# Side-chain replacements in a minibinder against an IS5 family transposase

The starting design was an 82-residue minibinder that lay with its first and third helices against an IS5 family transposase from a Planctomycetota bacterium. Nothing was measured: all structures and effects on binding were computed.

Target sequence: MPRRFGSKSAVHRYFQQWVQEGVFEQIMRDAGRCVEERGEYRLYESFVDGTFCKARGGGDGIGTTKAGKGVKIMVLVDARGLPVAVDTMSASPHESRLVQGLFDFMLTEEMPQRVIGDKAYDSDQLDEQLANEGVELISPHRSNRRPENKTQDGRALRRYKKRWRVERTIAWIQHFRRLCIRWEKSTMLFAGFLHFACALLLLREV

Starting binder: RRRSSSSSERVRRLRWRILFRLYKMARILYRASGGSSNSDLFLFVLDSFDNDDFDDDDLLHAVLDFLEDFMFDDFDDFFDDR

This is the structural model for those sequences.
Amino acid sequence: MPRRFGSKSAVHRYFQQWVQEGVFEQIMRDAGRCVEERGEYRLYESFVDGTFCKARGGGDGIGTTKAGKGVKIMVLVDARGLPVAVDTMSASPHESRLVQGLFDFMLTEEMPQRVIGDKAYDSDQLDEQLANEGVELISPHRSNRRPENKTQDGRALRRYKKRWRVERTIAWIQHFRRLCIRWEKSTMLFAGFLHFACALLLLREV
Amino acid sequence: RRRSSSSSERVRRLRWRILFRLYKMARILYRASGGSSNSDLFLFVLDSFDNDDFDDDDLLHAVLDFLEDFMFDDFDDFFDDR
Repeated sequence: MPRRFGSKSAVHRYFQQWVQEGVFEQIMRDAGRCVEERGEYRLYESFVDGTFCKARGGGDGIGTTKAGKGVKIMVLVDARGLPVAVDTMSASPHESRLVQGLFDFMLTEEMPQRVIGDKAYDSDQLDEQLANEGVELISPHRSNRRPENKTQDGRALRRYKKRWRVERTIAWIQHFRRLCIRWEKSTMLFAGFLHFACALLLLREV
Repeated sequence: RRRSSSSSERVRRLRWRILFRLYKMARILYRASGGSSNSDLFLFVLDSFDNDDFDDDDLLHAVLDFLEDFMFDDFDDFFDDR
């Protein structure tokens, strides 16, 4: 008990040092490479979603939205819910643009065949970007008539039902209280928490 | 064809690099936590690693269990969240 309280500054300094040196990011990337080399990813389908985190600590990289000032955590997962790409950034840009940037942070050499997201991620620009990479974007709500066409919706609905896998991964990540609300003034430090959480998920598969 | 010996060796090297980093981090965090009776078993596992007396999978999972418990239960005690 007393040692834990007396060691607060040392732990804090080590964590900041590890973030600055990129230790958490490297562990996450190495873990992803292991998972891929072991053939444990299921990249025939992937799911993208994000969550808003209020930024009560202030600092850099914060955007103003109707939900308040904050950041987004964006996660792409495979069919098993394993992280394939993660990022955190200002919450201001439209979600489709946040997803566009997410593909700069792939943990895998192989691209997914399909990316499934909700209607908020439906954009012509994102569609074109993914198509140029050979990736199909699927959203059950891309067309106004899709919910009313049961034949087309049946197949899309089946894929969309698996979207709970990305929501489950986000929920697990946000068991870290520091990823529910951003108290850190630094985007780099907040990303360090995110990278560490994702690494812990992946390390169970190495 | 199963994974080549080159691919298996790459995975083994990556796992070792990860384990070594996690082990060093866990030792620092363990000392900062004050070492409870529940942590004595974890310290024994870490000392087994130092003495080359370990199963890689058992040690990795023990380190992961410690880090997850620390991150979910104890981490905020070491950061100011005012």

On binder helix 1, Leu14, Ile18, Leu22, Met25 and Ile28 followed a largely nonpolar target surface running from Cys34 past Ile27 to Trp18 and Tyr14. Helix 3 and the following loop set Met71, Phe75 and Phe79 among target Phe15, Phe176, Phe193 and Phe196. Nearby acidic binder residues paired with target Arg177, Arg178 and Arg204.

## F78Y

The F78Y mutant ranked about level with the starting design, which remained the incumbent. At the end of helix 3, tyrosine rested against target Lys8 and Val11 as phenylalanine had, with no evident benefit from its hydroxyl.

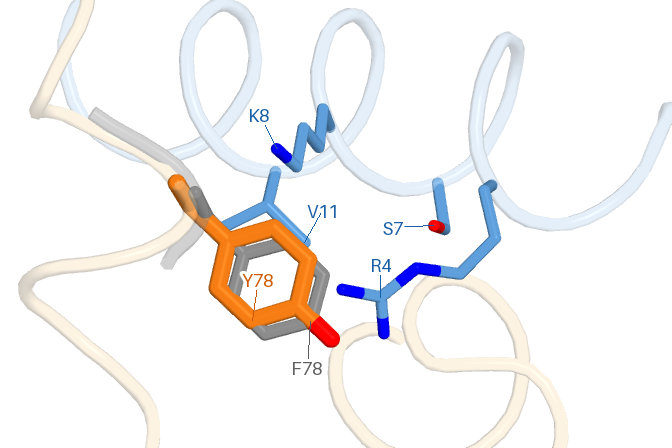
F78Y, with the old side chain in gray, the new one in orange, and target Arg4, Ser7, Lys8 and Val11 in blue. Dashes in these pictures mark polar contacts in a single prediction; the text follows the consensus of the predictions, so the two can differ.

## I28V, L64V and F78L

Combining I28V, L64V and F78L left predicted affinity essentially unchanged, and the mutant was not kept. The smaller side chains preserved most contacts: Val28 with target Tyr14 and Trp18, and Leu78 with target Lys8 and Val11. Val64, on helix 3, still met target Leu203 but no longer reached Arg204.

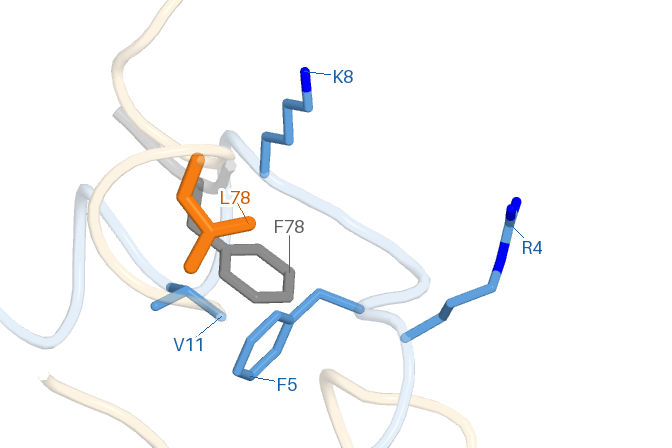
F78L beside target Arg4, Phe5, Lys8 and Val11.

## S7D, F75L and R82N

With S7D, F75L and R82N, predicted affinity rose, and this mutant became the incumbent. In the N-terminal loop, binder Ser7 had only grazed target Glu37, whereas Asp7 formed a salt bridge with target Arg38. Leu75 retained target Phe15 and Phe193 and exchanged Arg178 for Phe176, possibly a better fit to this aromatic patch. Binder residue 82 stayed peripheral. No single replacement could be credited.

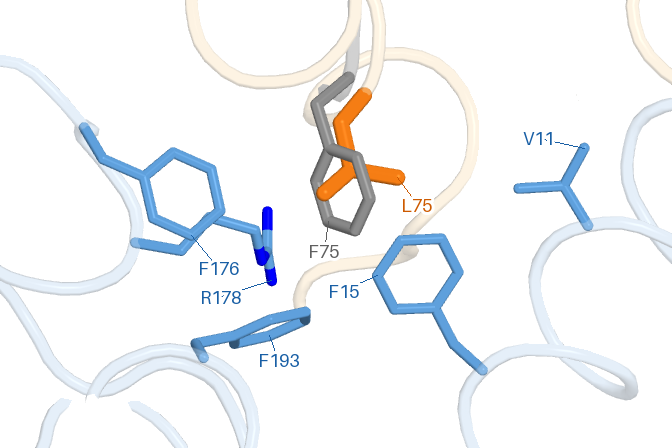
F75L among target Val11, Phe15, Phe176, Arg178 and Phe193.

## R17Y, D65Y and F72V

The mutant carrying R17Y, D65Y and F72V ranked much like the incumbent and was set aside. Binder Arg17 and Asp65 had formed salt bridges with target Asp30 and Arg204, respectively, and neither tyrosine found a stable partner. Val72 kept target Phe176 but lost Trp172 and His175. These contacts appeared dispensable, although new packing elsewhere may have compensated.

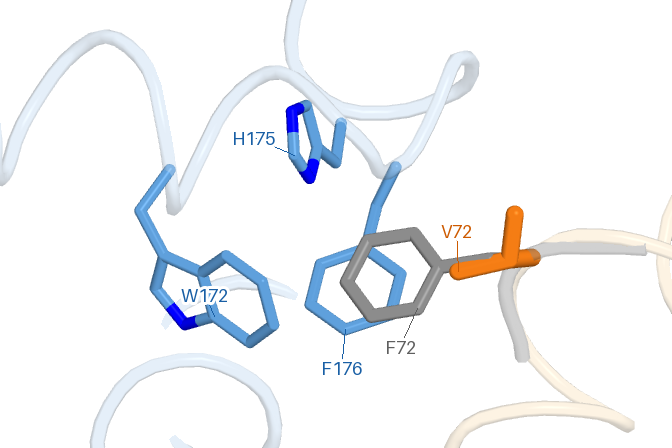
F72V next to target Trp172, His175 and Phe176.

## V11P, R21M and D65A

Together, V11P, R21M and D65A made little difference to the ranking, so the incumbent stood. On helix 1, Pro11 touched target Glu37 and Arg38 where valine had touched Cys34 and Glu37. Met21 kept target Ile27 but not Gln26. Ala65 could not pair with target Arg204, and binder Asp7 lost its bridge to target Arg38, suggesting that neither charge pair was essential.

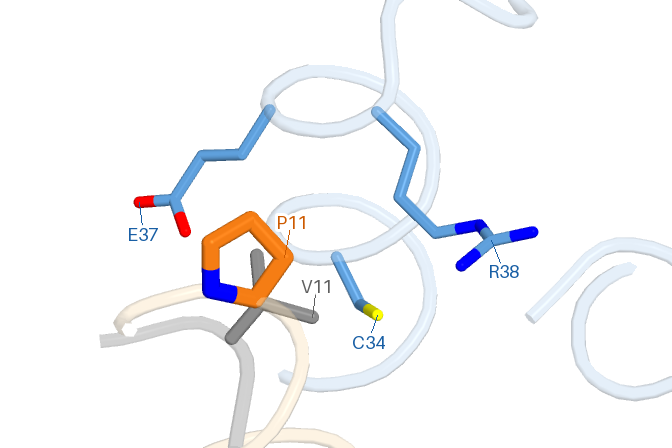
V11P near target Cys34, Glu37 and Arg38.

## M25G, D76Y and F78E

After M25G, D76Y and F78E, predicted affinity fell sharply, and the mutant was discarded. Met25 had nestled against target Trp18, Phe24 and Phe196, while glycine scarcely reached Trp18. Tyr76 traded a salt bridge with target Arg178 for a hydrogen bond to His12 and packing that included Phe15 and Phe193. Glu78 gave up the phenyl ring's contacts with target Ser7 and Val11 and only brushed Lys8. The binder also shifted. Lost nonpolar packing and glycine's low helix propensity were plausible causes, but the effects could not be separated.

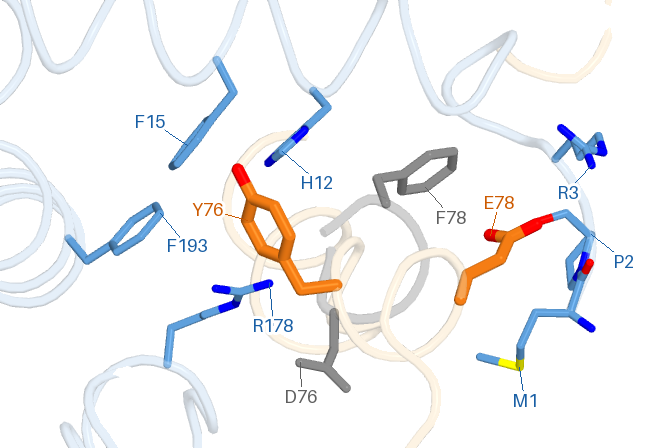
D76Y and F78E with target residues including His12, Phe15, Arg178 and Phe193.

## L75I

L75I ranked on a par with the incumbent and was not adopted. Isoleucine held target Phe15 and Phe193 but lost Phe176, while binder Met71 gained contact with the first two rings. The patch apparently accepted either branched isomer.

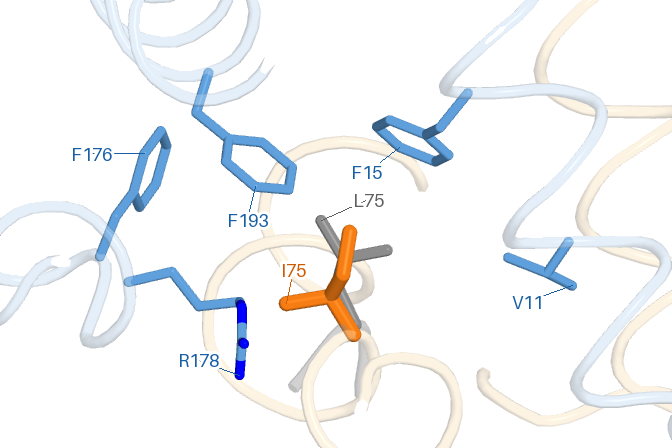
L75I among target Phe15, Phe176, Arg178 and Phe193.

## F72L

Predicted affinity held steady with F72L, so Phe72 stayed. Leucine maintained contact with target His175 and Phe176 but not Trp172. As with valine earlier, this suggested that the helix 3 position did not need a ring.

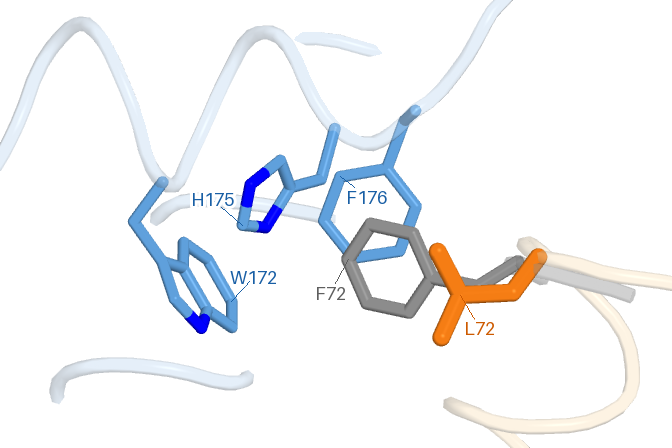
F72L beside target Trp172, His175 and Phe176.

## F70M

The single replacement F70M ranked worse and was dropped. On helix 3, Phe70 had leaned on target Val11, which methionine hardly touched. A rigid ring may have supported this region better than a flexible chain. Binder Leu29 also lost target Phe15, amid other contact changes, so the cause was not necessarily local.

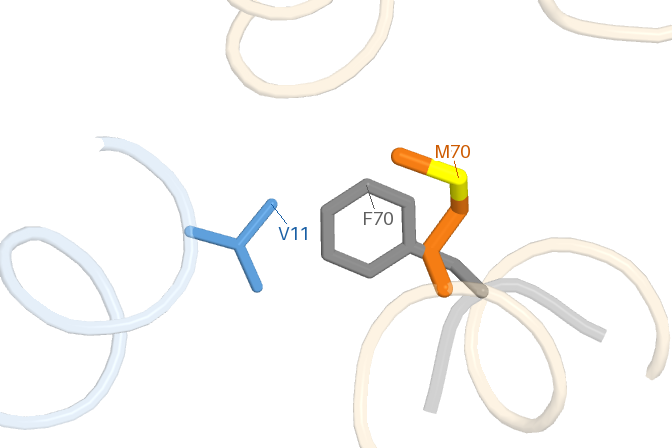
F70M and target Val11, with the old binder superimposed on the new pose.

## L64I, L75G and F79I

Predicted affinity fell with L64I, L75G and F79I, and none was carried forward. Ile64 kept target Leu203 but lost Arg204. Gly75 vacated the space between target Phe15, Phe176 and Phe193. In the adjoining loop, Ile79 retained target Arg178 and Phe193 and gained Glu184, but lost His12 and Phe15. The binder moved on the target. Poorer filling of the aromatic patch was a likely explanation, though no replacement was tested alone.

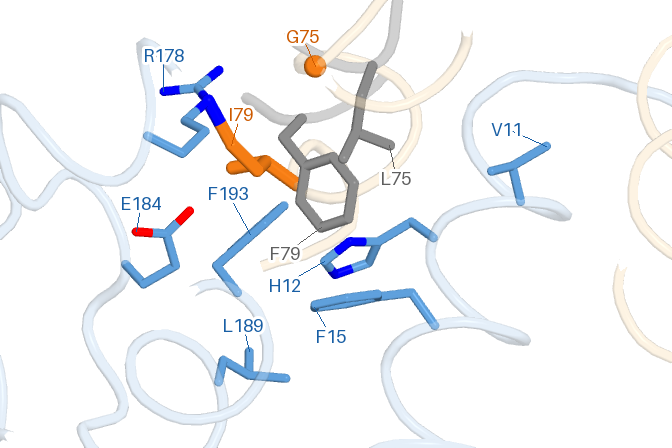
F79I and L75G with target His12, Phe15, Arg178, Glu184 and Phe193.

## V11Y, R21L and N82D

The V11Y, R21L and N82D mutant ranked about the same and did not displace the incumbent. Tyr11 kept valine's partners, reached target Val206 and hydrogen-bonded to Arg38. Leu21 retained target Ile27 but not Gln26, and Asp82, like asparagine, merely skimmed target Lys185. The tyrosine's broader reach brought no net gain in this combination.

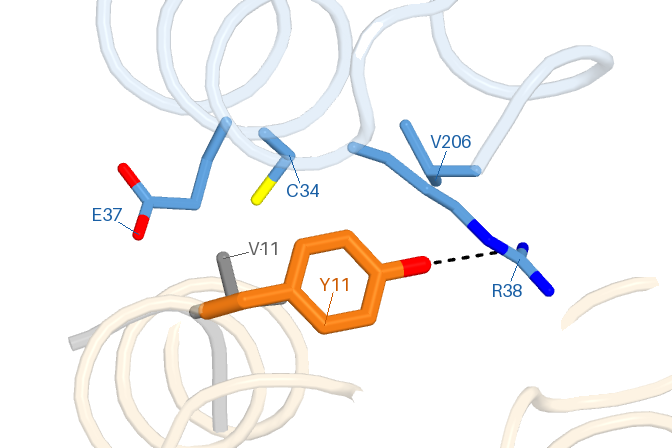
V11Y against target Cys34, Glu37, Arg38 and Val206.

## D7E, M25I and L64F

D7E, M25I and L64F scarcely altered predicted affinity and were not retained. Glu7 lost the salt bridge to target Arg38, and Ile25 held target Trp18 but not Phe24 or Phe196. Phe64 added target Leu200 to leucine's contacts. Either the losses mattered little or gains offset them.

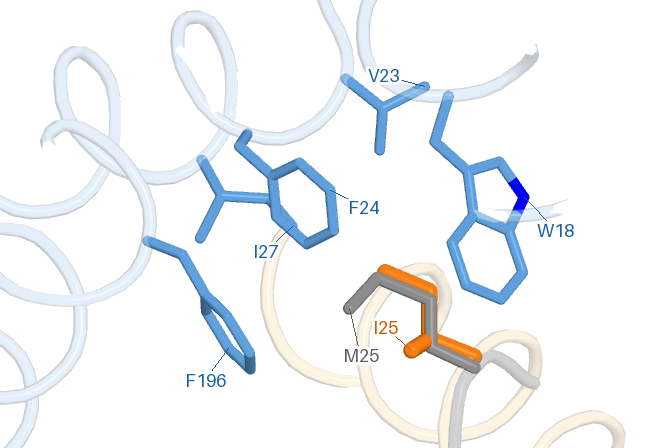
M25I near target Trp18, Val23, Phe24, Ile27 and Phe196.

## E68T

E68T ranked better and became the incumbent. On helix 3, Glu68 had lain against target Leu200 and formed a salt bridge with Arg204, whereas threonine only grazed Leu200. Its own contacts therefore did not explain the gain. Elsewhere, binder Leu64 reached target Leu200, binder Met71 reached target Phe193, and binder Ala32 made a backbone hydrogen bond with target Ser7, although other contacts were lost. Removing a long, charged side chain beside a nonpolar surface may have let the binder settle more favorably.

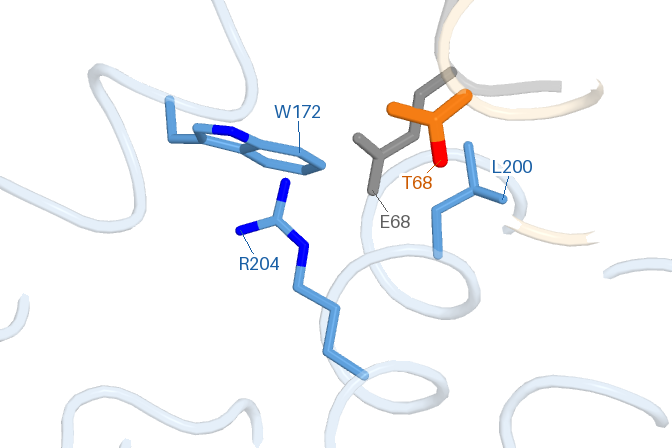
E68T with target Trp172, Leu200 and Arg204.

## R3K, S33E and L75M

The combination of R3K, S33E and L75M ranked far worse and was rejected. In the binder's N-terminal loop, Lys3 lost arginine's contact with target Arg38. Glu33, like the serine it replaced on helix 1, made only glancing contact. Met75 touched target His12 instead of Phe15, Phe176, Phe193 and Phe196, and the binding pose changed. Departure from the aromatic patch probably contributed, although methionine alone could not be blamed.

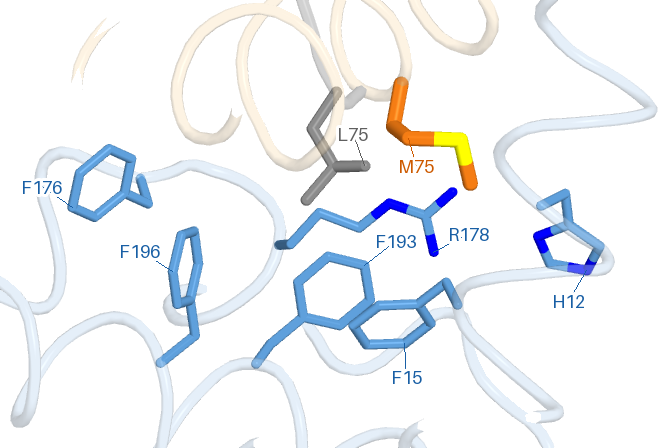
L75M with target His12, Phe15, Phe176, Phe193 and Phe196.

## A32N, G34L and L64Y

With A32N, G34L and L64Y, predicted affinity stayed about level, and the incumbent was kept. Asn32 lost the backbone hydrogen bond to target Ser7, and loop residue Leu34, like glycine, only brushed the target's N-terminal segment. Tyr64 preserved packing with target Leu200, Leu203 and Arg204 and added a hydrogen bond to Arg204, again suggesting a permissive position.

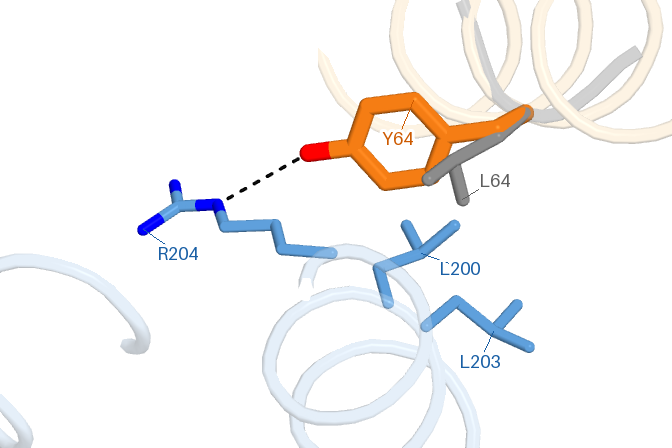
L64Y beside target Leu200, Leu203 and Arg204.

## The resulting design and the target's preferences

The best design carried S7D, E68T, F75L and R82N. It ranked better than the start, and its interface was predicted with confidence.

Final binder: RRRSSSDSERVRRLRWRILFRLYKMARILYRASGGSSNSDLFLFVLDSFDNDDFDDDDLLHAVLDFLTDFMFDDLDDFFDDN

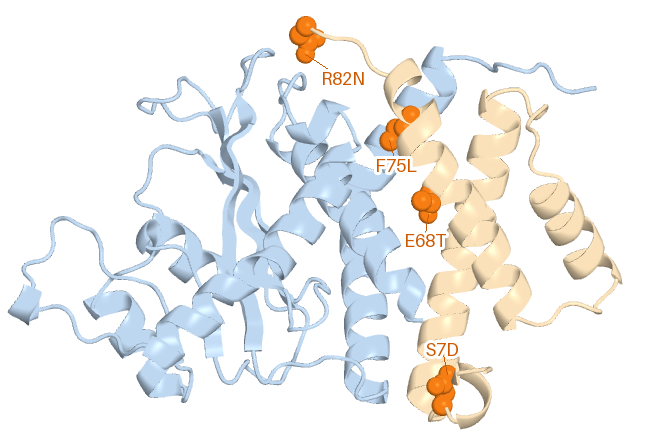
The final complex, with the target in pale blue, the binder in pale orange and side chains differing from the start as orange spheres.

The predictions favored a binder that filled the aromatic patch of target Phe15, Phe176, Phe193 and Phe196, using Met71, Phe79 and a branched aliphatic residue, leucine or isoleucine, at position 75. They preferred phenylalanine to methionine at binder position 70, and small, neutral threonine to glutamate at 68. Helix 1 supplied a complementary nonpolar face, with methionine or isoleucine at 25 against target Trp18.

Binder positions 64, 72 and 78 accepted varied hydrophobic side chains. Acidic residues at 76, 80 and 81 complemented target Lys8, Arg177 and Arg178, whereas salt bridges from binder positions 7, 17 and 65 appeared optional. The predictions most disfavored combinations that stripped packing from the target's aromatic residues and shifted the pose, namely those containing glycine at binder position 25, or glycine or methionine at 75.